# Designing a minibinder for molybdopterin synthase

Our target is the catalytic subunit of a bacterial molybdopterin synthase.

Target sequence: MRPYHQNETGDVYQIVQDAIQLDKLARQVSQPEDGAIVTFAGIVRNNTQGRRTLYLEYEGYETMALRKMSEIGATIKQKWAVNQVGIVHRLGRLEIGETSVGIVITSAHRRIAFEACHFAIDTLKKIVPIWKKEFFEDGEVWIEGDFTQLPTS

Starting binder sequence: MEERFEDFTLLYGGRPAIIGPDGRRINISNLLPEIAKEVLREAFPNAPPASRERAYEIIDRVL

The predicted pose of the binder on its target:
């Protein structure tokens, strides 16, 4: 069972509405010559700045987001001798503990996989047009980038 | 704060965003300036050059 679509170089770049299966992504992109797999999971926390979070909703400019995710992977392969890259971002409603973004880097040796993974998530947050709405238990809603923020009395 | 253009509105007094004529919001607050400009070009390809250049100046200032 292969839940993700590998492109011509064996890499995965996808936006999904369903739960991210990060372990399956890692197994799917791994190759026999790999000696290291590094993964990152962005997960939904139960609080932000002392307020209890009910859930998040992720939205995005999907066409550009997908293209930017693949550009991150291409840049990684130019900078490091890694083997495979997987980047999957979930949109829609996410509950506490669910994974919003999964990143997999595979390589012969660990150092470059760690370096590439760190670069991937840092760059993703700067160039991929995906944002969140945060819904709190006390009824407040904060929308990233919206000046009509909703913490009230 | 905001600046209105014929084809879009640019919000910049808080968390920056681009608002289309149908009210659709594209958040740019965490993006690099060049990426925010790319969003503007791709989402509003028919915007007049003068409007685009003015929006770029604002983006460079606030991001």
């Amino acid at each position: 069972m292969r839940p993700y679509h590998q492109n011509e170089t064996g890499d995965v770049y996808q936006i999904v509405q369903d739960a991210i299966q990060l372990d399956k992504l890692a197994r799917q992109v791994s190759q026999p010559e790999d000696g290291a797999i590094v993964t990152f999971a962005g997960i939904v926390r139960n609080n932000t700045q002392g307020r209890r979070t009910l859930y998040l909703e992720y939205e995005g400019y999907e066409t550009m987001a997908l293209r930017k995710m693949s550009e991150i992977g291409a840049t990684i392969k130019q900078k490091w001798a890694v083997n495979q890259v997987g980047i999957v971002h979930r949109l829609g409603r996410l509950e506490i503990g669910e994974t919003s973004v999964g990143i997999v880097i595979t390589s012969a040796h660990r150092r470059i996989a760690f370096e590439a993974c760190h670069f991937a998530i840092d760059t993703l947050k700067k160039i991929v047009p995906i944002w969140k709405k945060e819904f709190f238990e006390d009824g407040e809603v904060w929308i990233e980038g919206d000046f009509t923020q909703l913490p009230t009395s | 704060m905001e600046e209105r253009f014929e084809d879009f509105t640019l919000l910049y007094g808080g968390r920056p965003a681009i608002i289309g004529p149908d009210g659709r919001r594209i958040n740019i607050s965490n993006l690099l300036p060049e990426i925010a400009k790319e969003v503007l070009r791709e989402a509003f390809p028919n915007a007049p050059p003068a409007s685009r250049e003015r929006a770029y100046e604002i983006i460079d200032r606030v991001l």

Every structure and every verdict on binding here is computed, and none is measured.

## Strand 4 and the loop that follows

We begin with two substitutions in the binder, R24T on strand 4 and N30E in the next loop. The variant ranks about level with the starting design, which remains our template. R24 only grazes the target's G60 and Y61, and the shorter threonine makes no lasting contact. N30 hydrogen-bonds to the backbone of target K125, whereas E30 lies against target E144, bringing two negative charges together. That sounds unfavorable, yet the pair carries no clear cost.

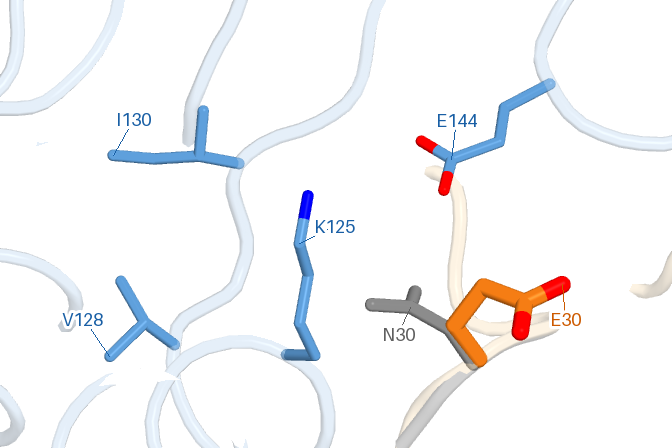
N30E with target K125, V128, I130 and E144, showing the old side chain in gray, the new one in orange and target residues in blue. Throughout, dashed lines are the polar contacts of just the one model drawn; only those that persist from model to model count as bonds in the text.

Next we pair R25H, on the same strand, with V39K on helix 1. This variant comes out far behind in the prediction, with no reliable placement on the target. R25 merely brushes target W131, while V39 rests against target M64. A charged lysine in that nonpolar contact is the likelier culprit, though we cannot separate the two substitutions.

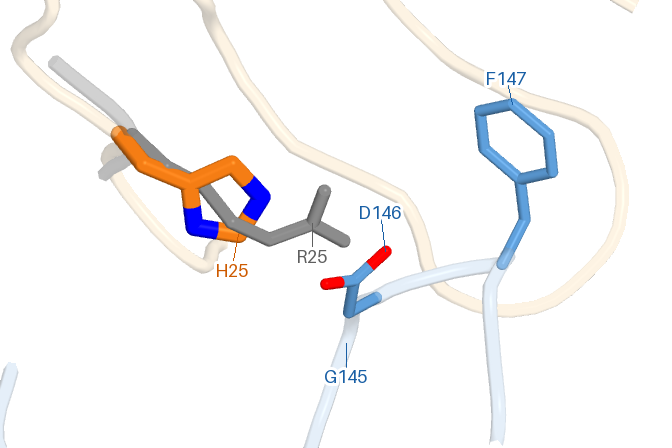
R25H, with the variant laid onto the template's pose, beside target G145, D146 and F147.

## Helix 1 and its neighbors

What about E38H alone, on helix 1? It scores far below the template, and the binding arrangement becomes uncertain. The binder's E38 lies against target M64 and forms salt bridges with target R67 and K68. Histidine is mostly neutral, so the loss of that charge pairing is a plausible explanation.

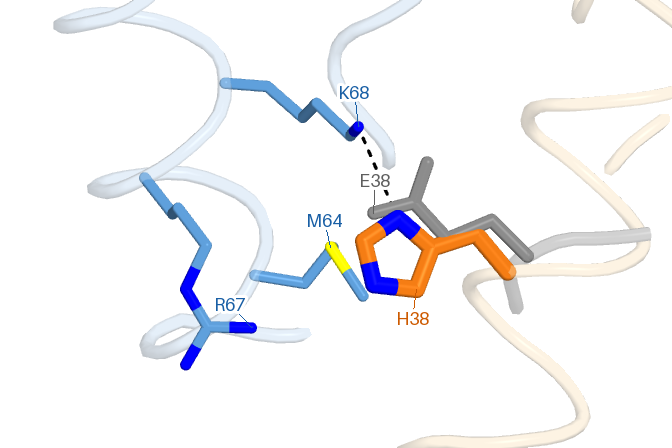
E38H with the target's M64, R67 and K68.

Now we combine I26W on strand 4 with I35E on helix 1. The variant ranks far lower, and no convincing complex emerges. In the template, I26 touches target W131 and I35 touches target I127. Tryptophan adds bulk to one hydrophobic contact and glutamate puts a charge in the other, so either could be responsible.

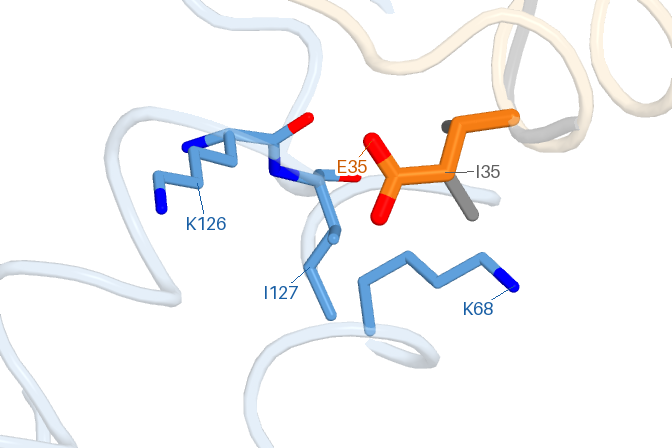
I35E, with the variant superimposed on the template's pose, near target K68, K126 and I127.

In the loop after helix 1, we try F44V. It comes out ahead in the prediction and becomes the template. Neither phenylalanine nor valine keeps a contact with the target here, but elsewhere the binder's R24 gains a hydrogen bond to the backbone of target G60. Perhaps the smaller side chain lets the binder settle differently.

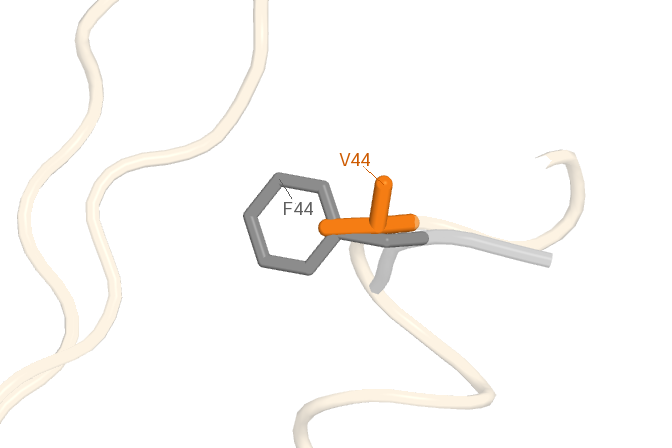
F44V, with no target residue close enough to draw.

## Strand 4 and the loops facing the target

Our next variant carries I26L on strand 4 and L31M in the following loop. It scores far below the new template and cannot be placed with confidence. Before the change, I26 sits against target Y61 and W131, and L31 against target I127 and P129. Both substitutions stay hydrophobic, which suggests that shape matters at one or both positions.

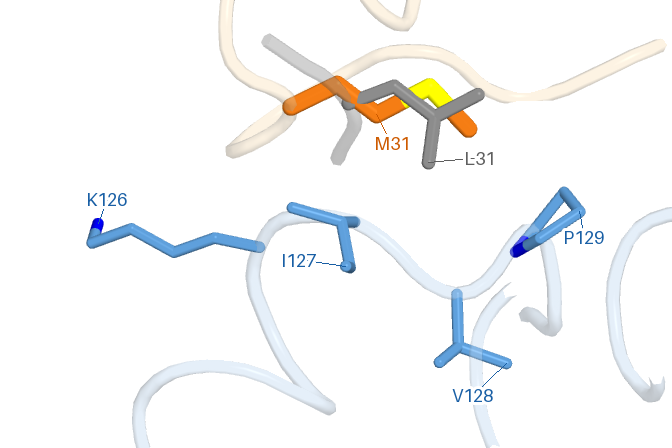
L31M with target K126, I127, V128 and P129.

We return to strand 4 for R24Y. The variant falls far behind in the prediction, leaving no trustworthy pose. Arginine supplies the hydrogen bond to the backbone of target G60, and a rigid aromatic ring may be unable to reproduce it. Since threonine is tolerated in the starting design, where that bond is absent, tyrosine's bulk may also play a part.

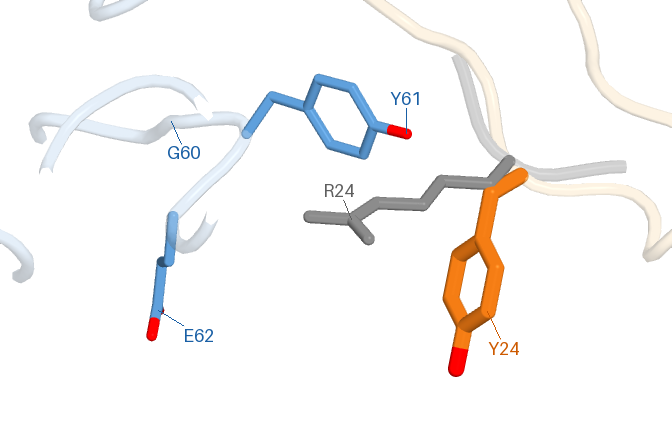
R24Y, with the variant overlaid on the template's pose, beside target G60, Y61 and E62.

Now take two loop substitutions, G14Q and N30W. The modelled interaction gets weaker. G14 only skims target F147, while Q14 rests on target T148. N30 has just a glancing contact with target K125 and K126, while W30 hydrogen-bonds to the K125 backbone and lies against target P129, I130 and W131. Meanwhile, the binder's R15 loses its packing against target G145. The larger side chains may displace that loop, so added contacts need not make a better design.

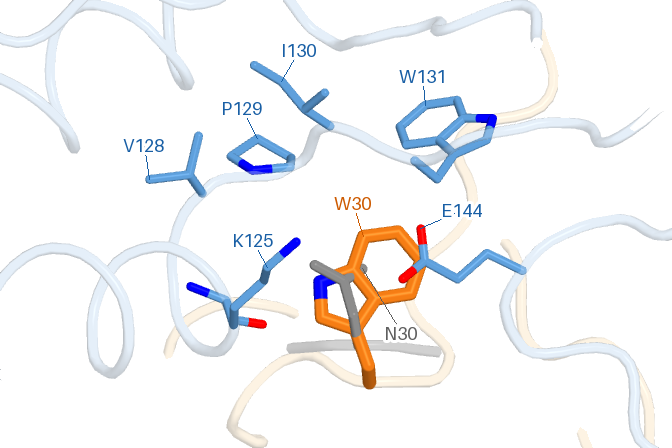
N30W with target K125, V128, P129, I130, W131 and E144.

Then we have L32M in the loop before helix 1, with V39S on the helix itself. This pair ranks far lower, without a dependable docked structure. L32 leans on target K126, and their backbones share a hydrogen bond. V39 now touches both Y61 and M64 of the target. Methionine could in principle keep the backbone bond, while a small polar serine probably gives up hydrophobic packing, but neither substitution is tested alone.

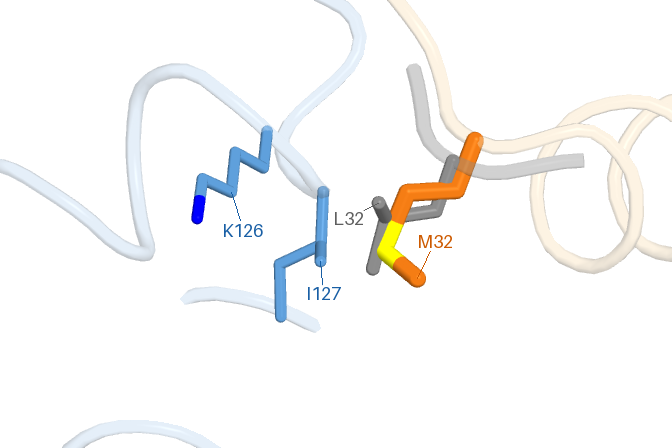
L32M with the target's K126 and I127.

Next come two adjacent loop substitutions, R15H and P16S. The variant scores above the template, and we carry both forward. R15 lies against target G145 and D146, whereas H15 keeps only D146. P16 grazes target G145, and S16 has no persistent contact. These contacts do not explain the gain, although replacing proline could let the loop relax.

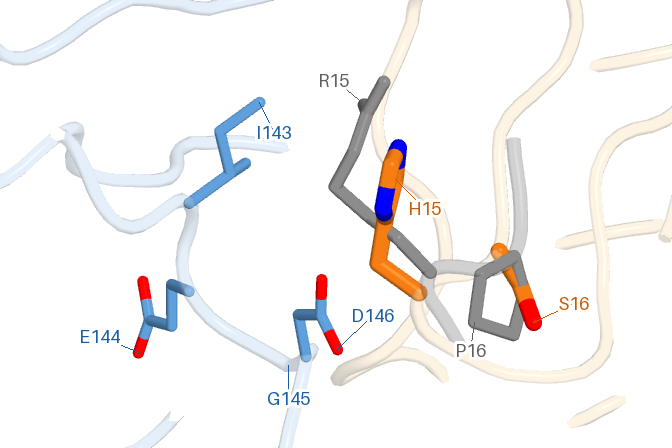
R15H and P16S with target I143, E144, G145 and D146.

## The periphery and the central loop

On helix 2, Y56F removes a hydroxyl group. The ranking is essentially unchanged, so the template keeps its tyrosine. Neither ring makes a sustained contact with the target, which fits that result.

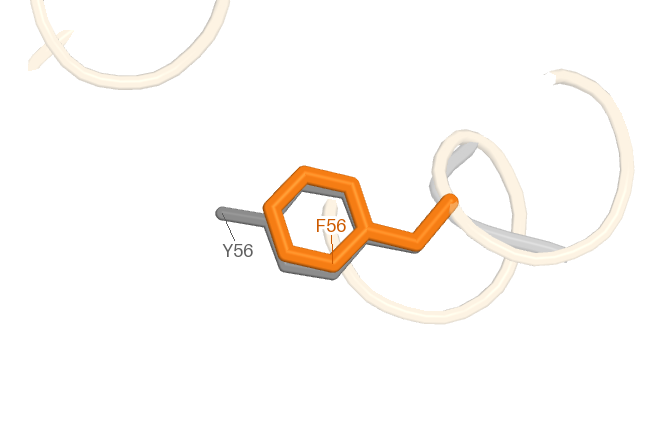
Y56F, with no target residue near enough to show.

Back in the loop after strand 4, we try L31F. It comes out far behind in the prediction, and the binder's position is no longer well defined. Leucine fits against target I127 and P129, where a broad, flat ring may not. With the position now changed on its own, we have better grounds to infer that being hydrophobic is not enough here.

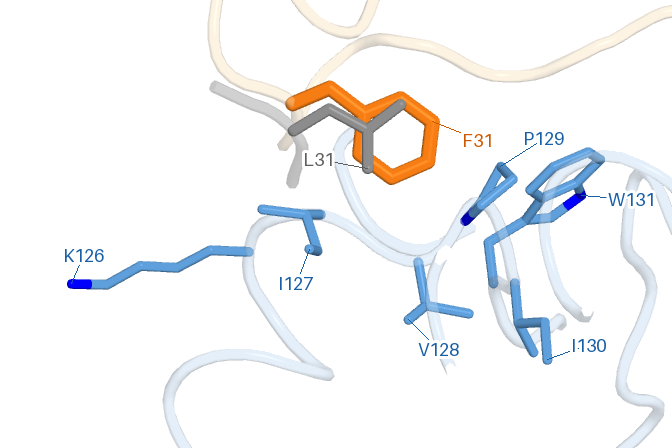
L31F with target K126, I127, V128, P129, I130 and W131.

Now we combine G20L on strand 3 with P48D in the loop before helix 2. The variant ranks higher and takes over as the template. Neither position holds a contact with the target before or after, but the binder's A43 regains the packing against target Y61 seen in the starting design. An indirect adjustment of the fold could be at work, and we cannot credit either substitution alone.

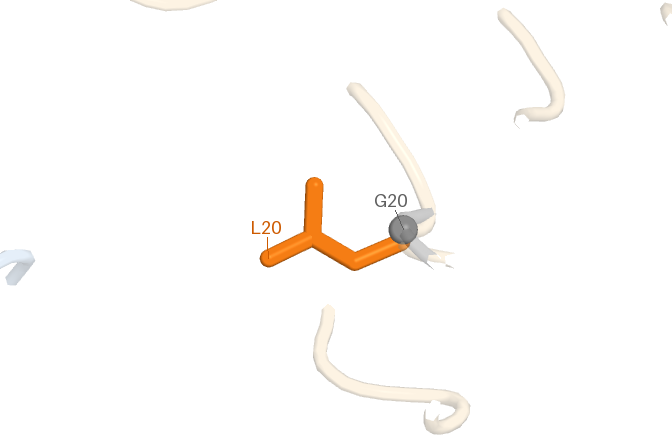
G20L, with no target residue within drawing range.

## Around target Y61 and the I143 to D146 loop

Consider S29T, in the loop after strand 4, together with E42Y on helix 1. The modelled interaction weakens. Serine and threonine both touch target G145. Y42 keeps the glutamate's packing against target Y61 and M64 and adds a hydrogen bond to target T63, but it only leans on target R67 where E42 forms a salt bridge. The binder's E38 also loses its bridge to R67 and sits near the negative E71 of the target. Poorer charge pairing seems to outweigh the additions, including a new hydrogen bond from binder H15 to target D146.

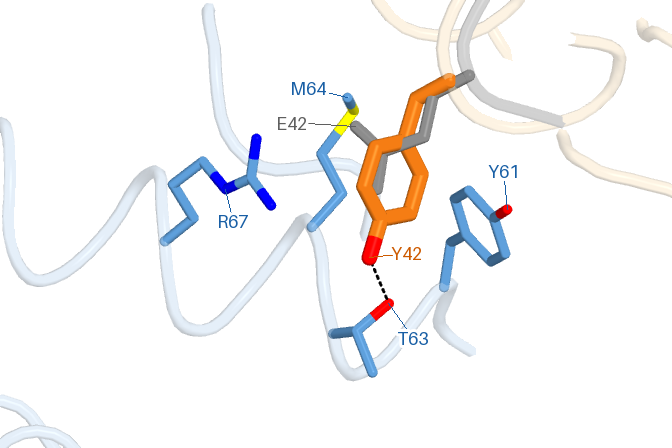
E42Y with target Y61, T63, M64 and R67.

Here is I26W again, this time by itself. It scores below the template. Tryptophan still meets target Y61 and W131, as isoleucine does, but the binder's A43 loses Y61, perhaps because the large ring nudges helix 1 away. The drop is milder than for I26W with I35E, which suggests that I35E does harm of its own, although the templates differ.

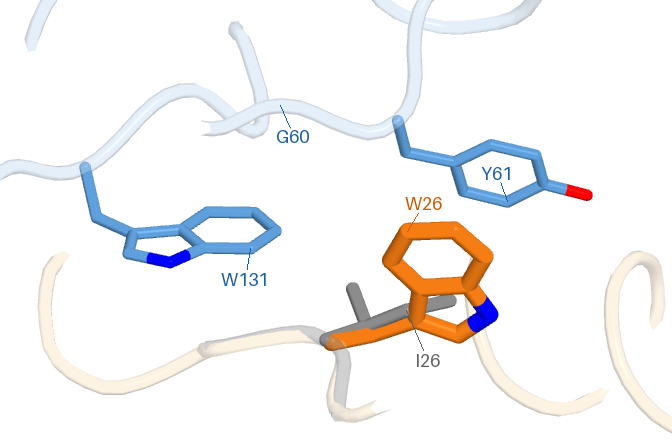
I26W with the target's G60, Y61 and W131.

We turn to H15R and N46D, both in loops. The variant ranks lower, and neither substitution is kept. In this template H15 rests against target I143, G145 and D146, while the restored arginine retains only I143. Position 46 has no stable target contact with either side chain. Lost packing at position 15 is a reasonable explanation, but an indirect effect of N46D remains possible.

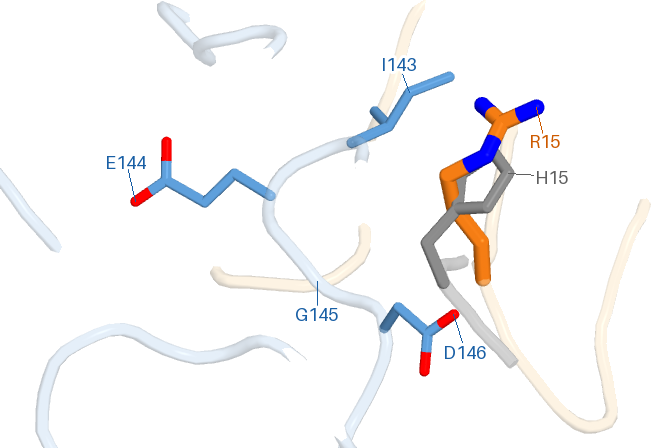
H15R with target I143, E144, G145 and D146.

## The interface as a whole

The best design carries R15H, P16S, G20L, F44V and P48D. It ranks far above the starting design, and its interface is predicted with confidence.

Final binder sequence: MEERFEDFTLLYGGHSAIILPDGRRINISNLLPEIAKEVLREAVPNADPASRERAYEIIDRVL

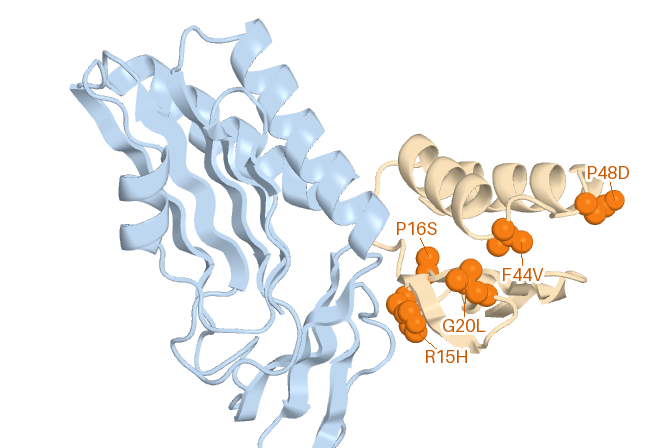
The final complex, with the target in pale blue, the binder in pale orange and side chains that differ from the start as orange spheres.

So what does this target want? The predictions favor moderately sized, branched hydrophobic side chains at the center: binder I26 against target Y61 and W131, L31 against I127 and P129, I35 against I127, and V39 against Y61 and M64. Beside these, they favor glutamates at binder positions 38 and 42, both pairing with target R67 and the former also with K68.

Hydrogen bonds to the target's backbone complete the modelled interface, from binder R24 to G60, N27 to E144 and L32 to K126. Histidine at binder position 15, introduced along with S16, appears to suit the target's I143 to D146 stretch.

The predictions argue against aromatic replacements at binder positions 24, 26 and 31, and against losing the negative charge at 38. On the less certain evidence of paired substitutions, they also discourage losing the charge at 42 or putting polar side chains at 35 and 39. They favor keeping the central contacts intact and making changes in the loops and framework around them.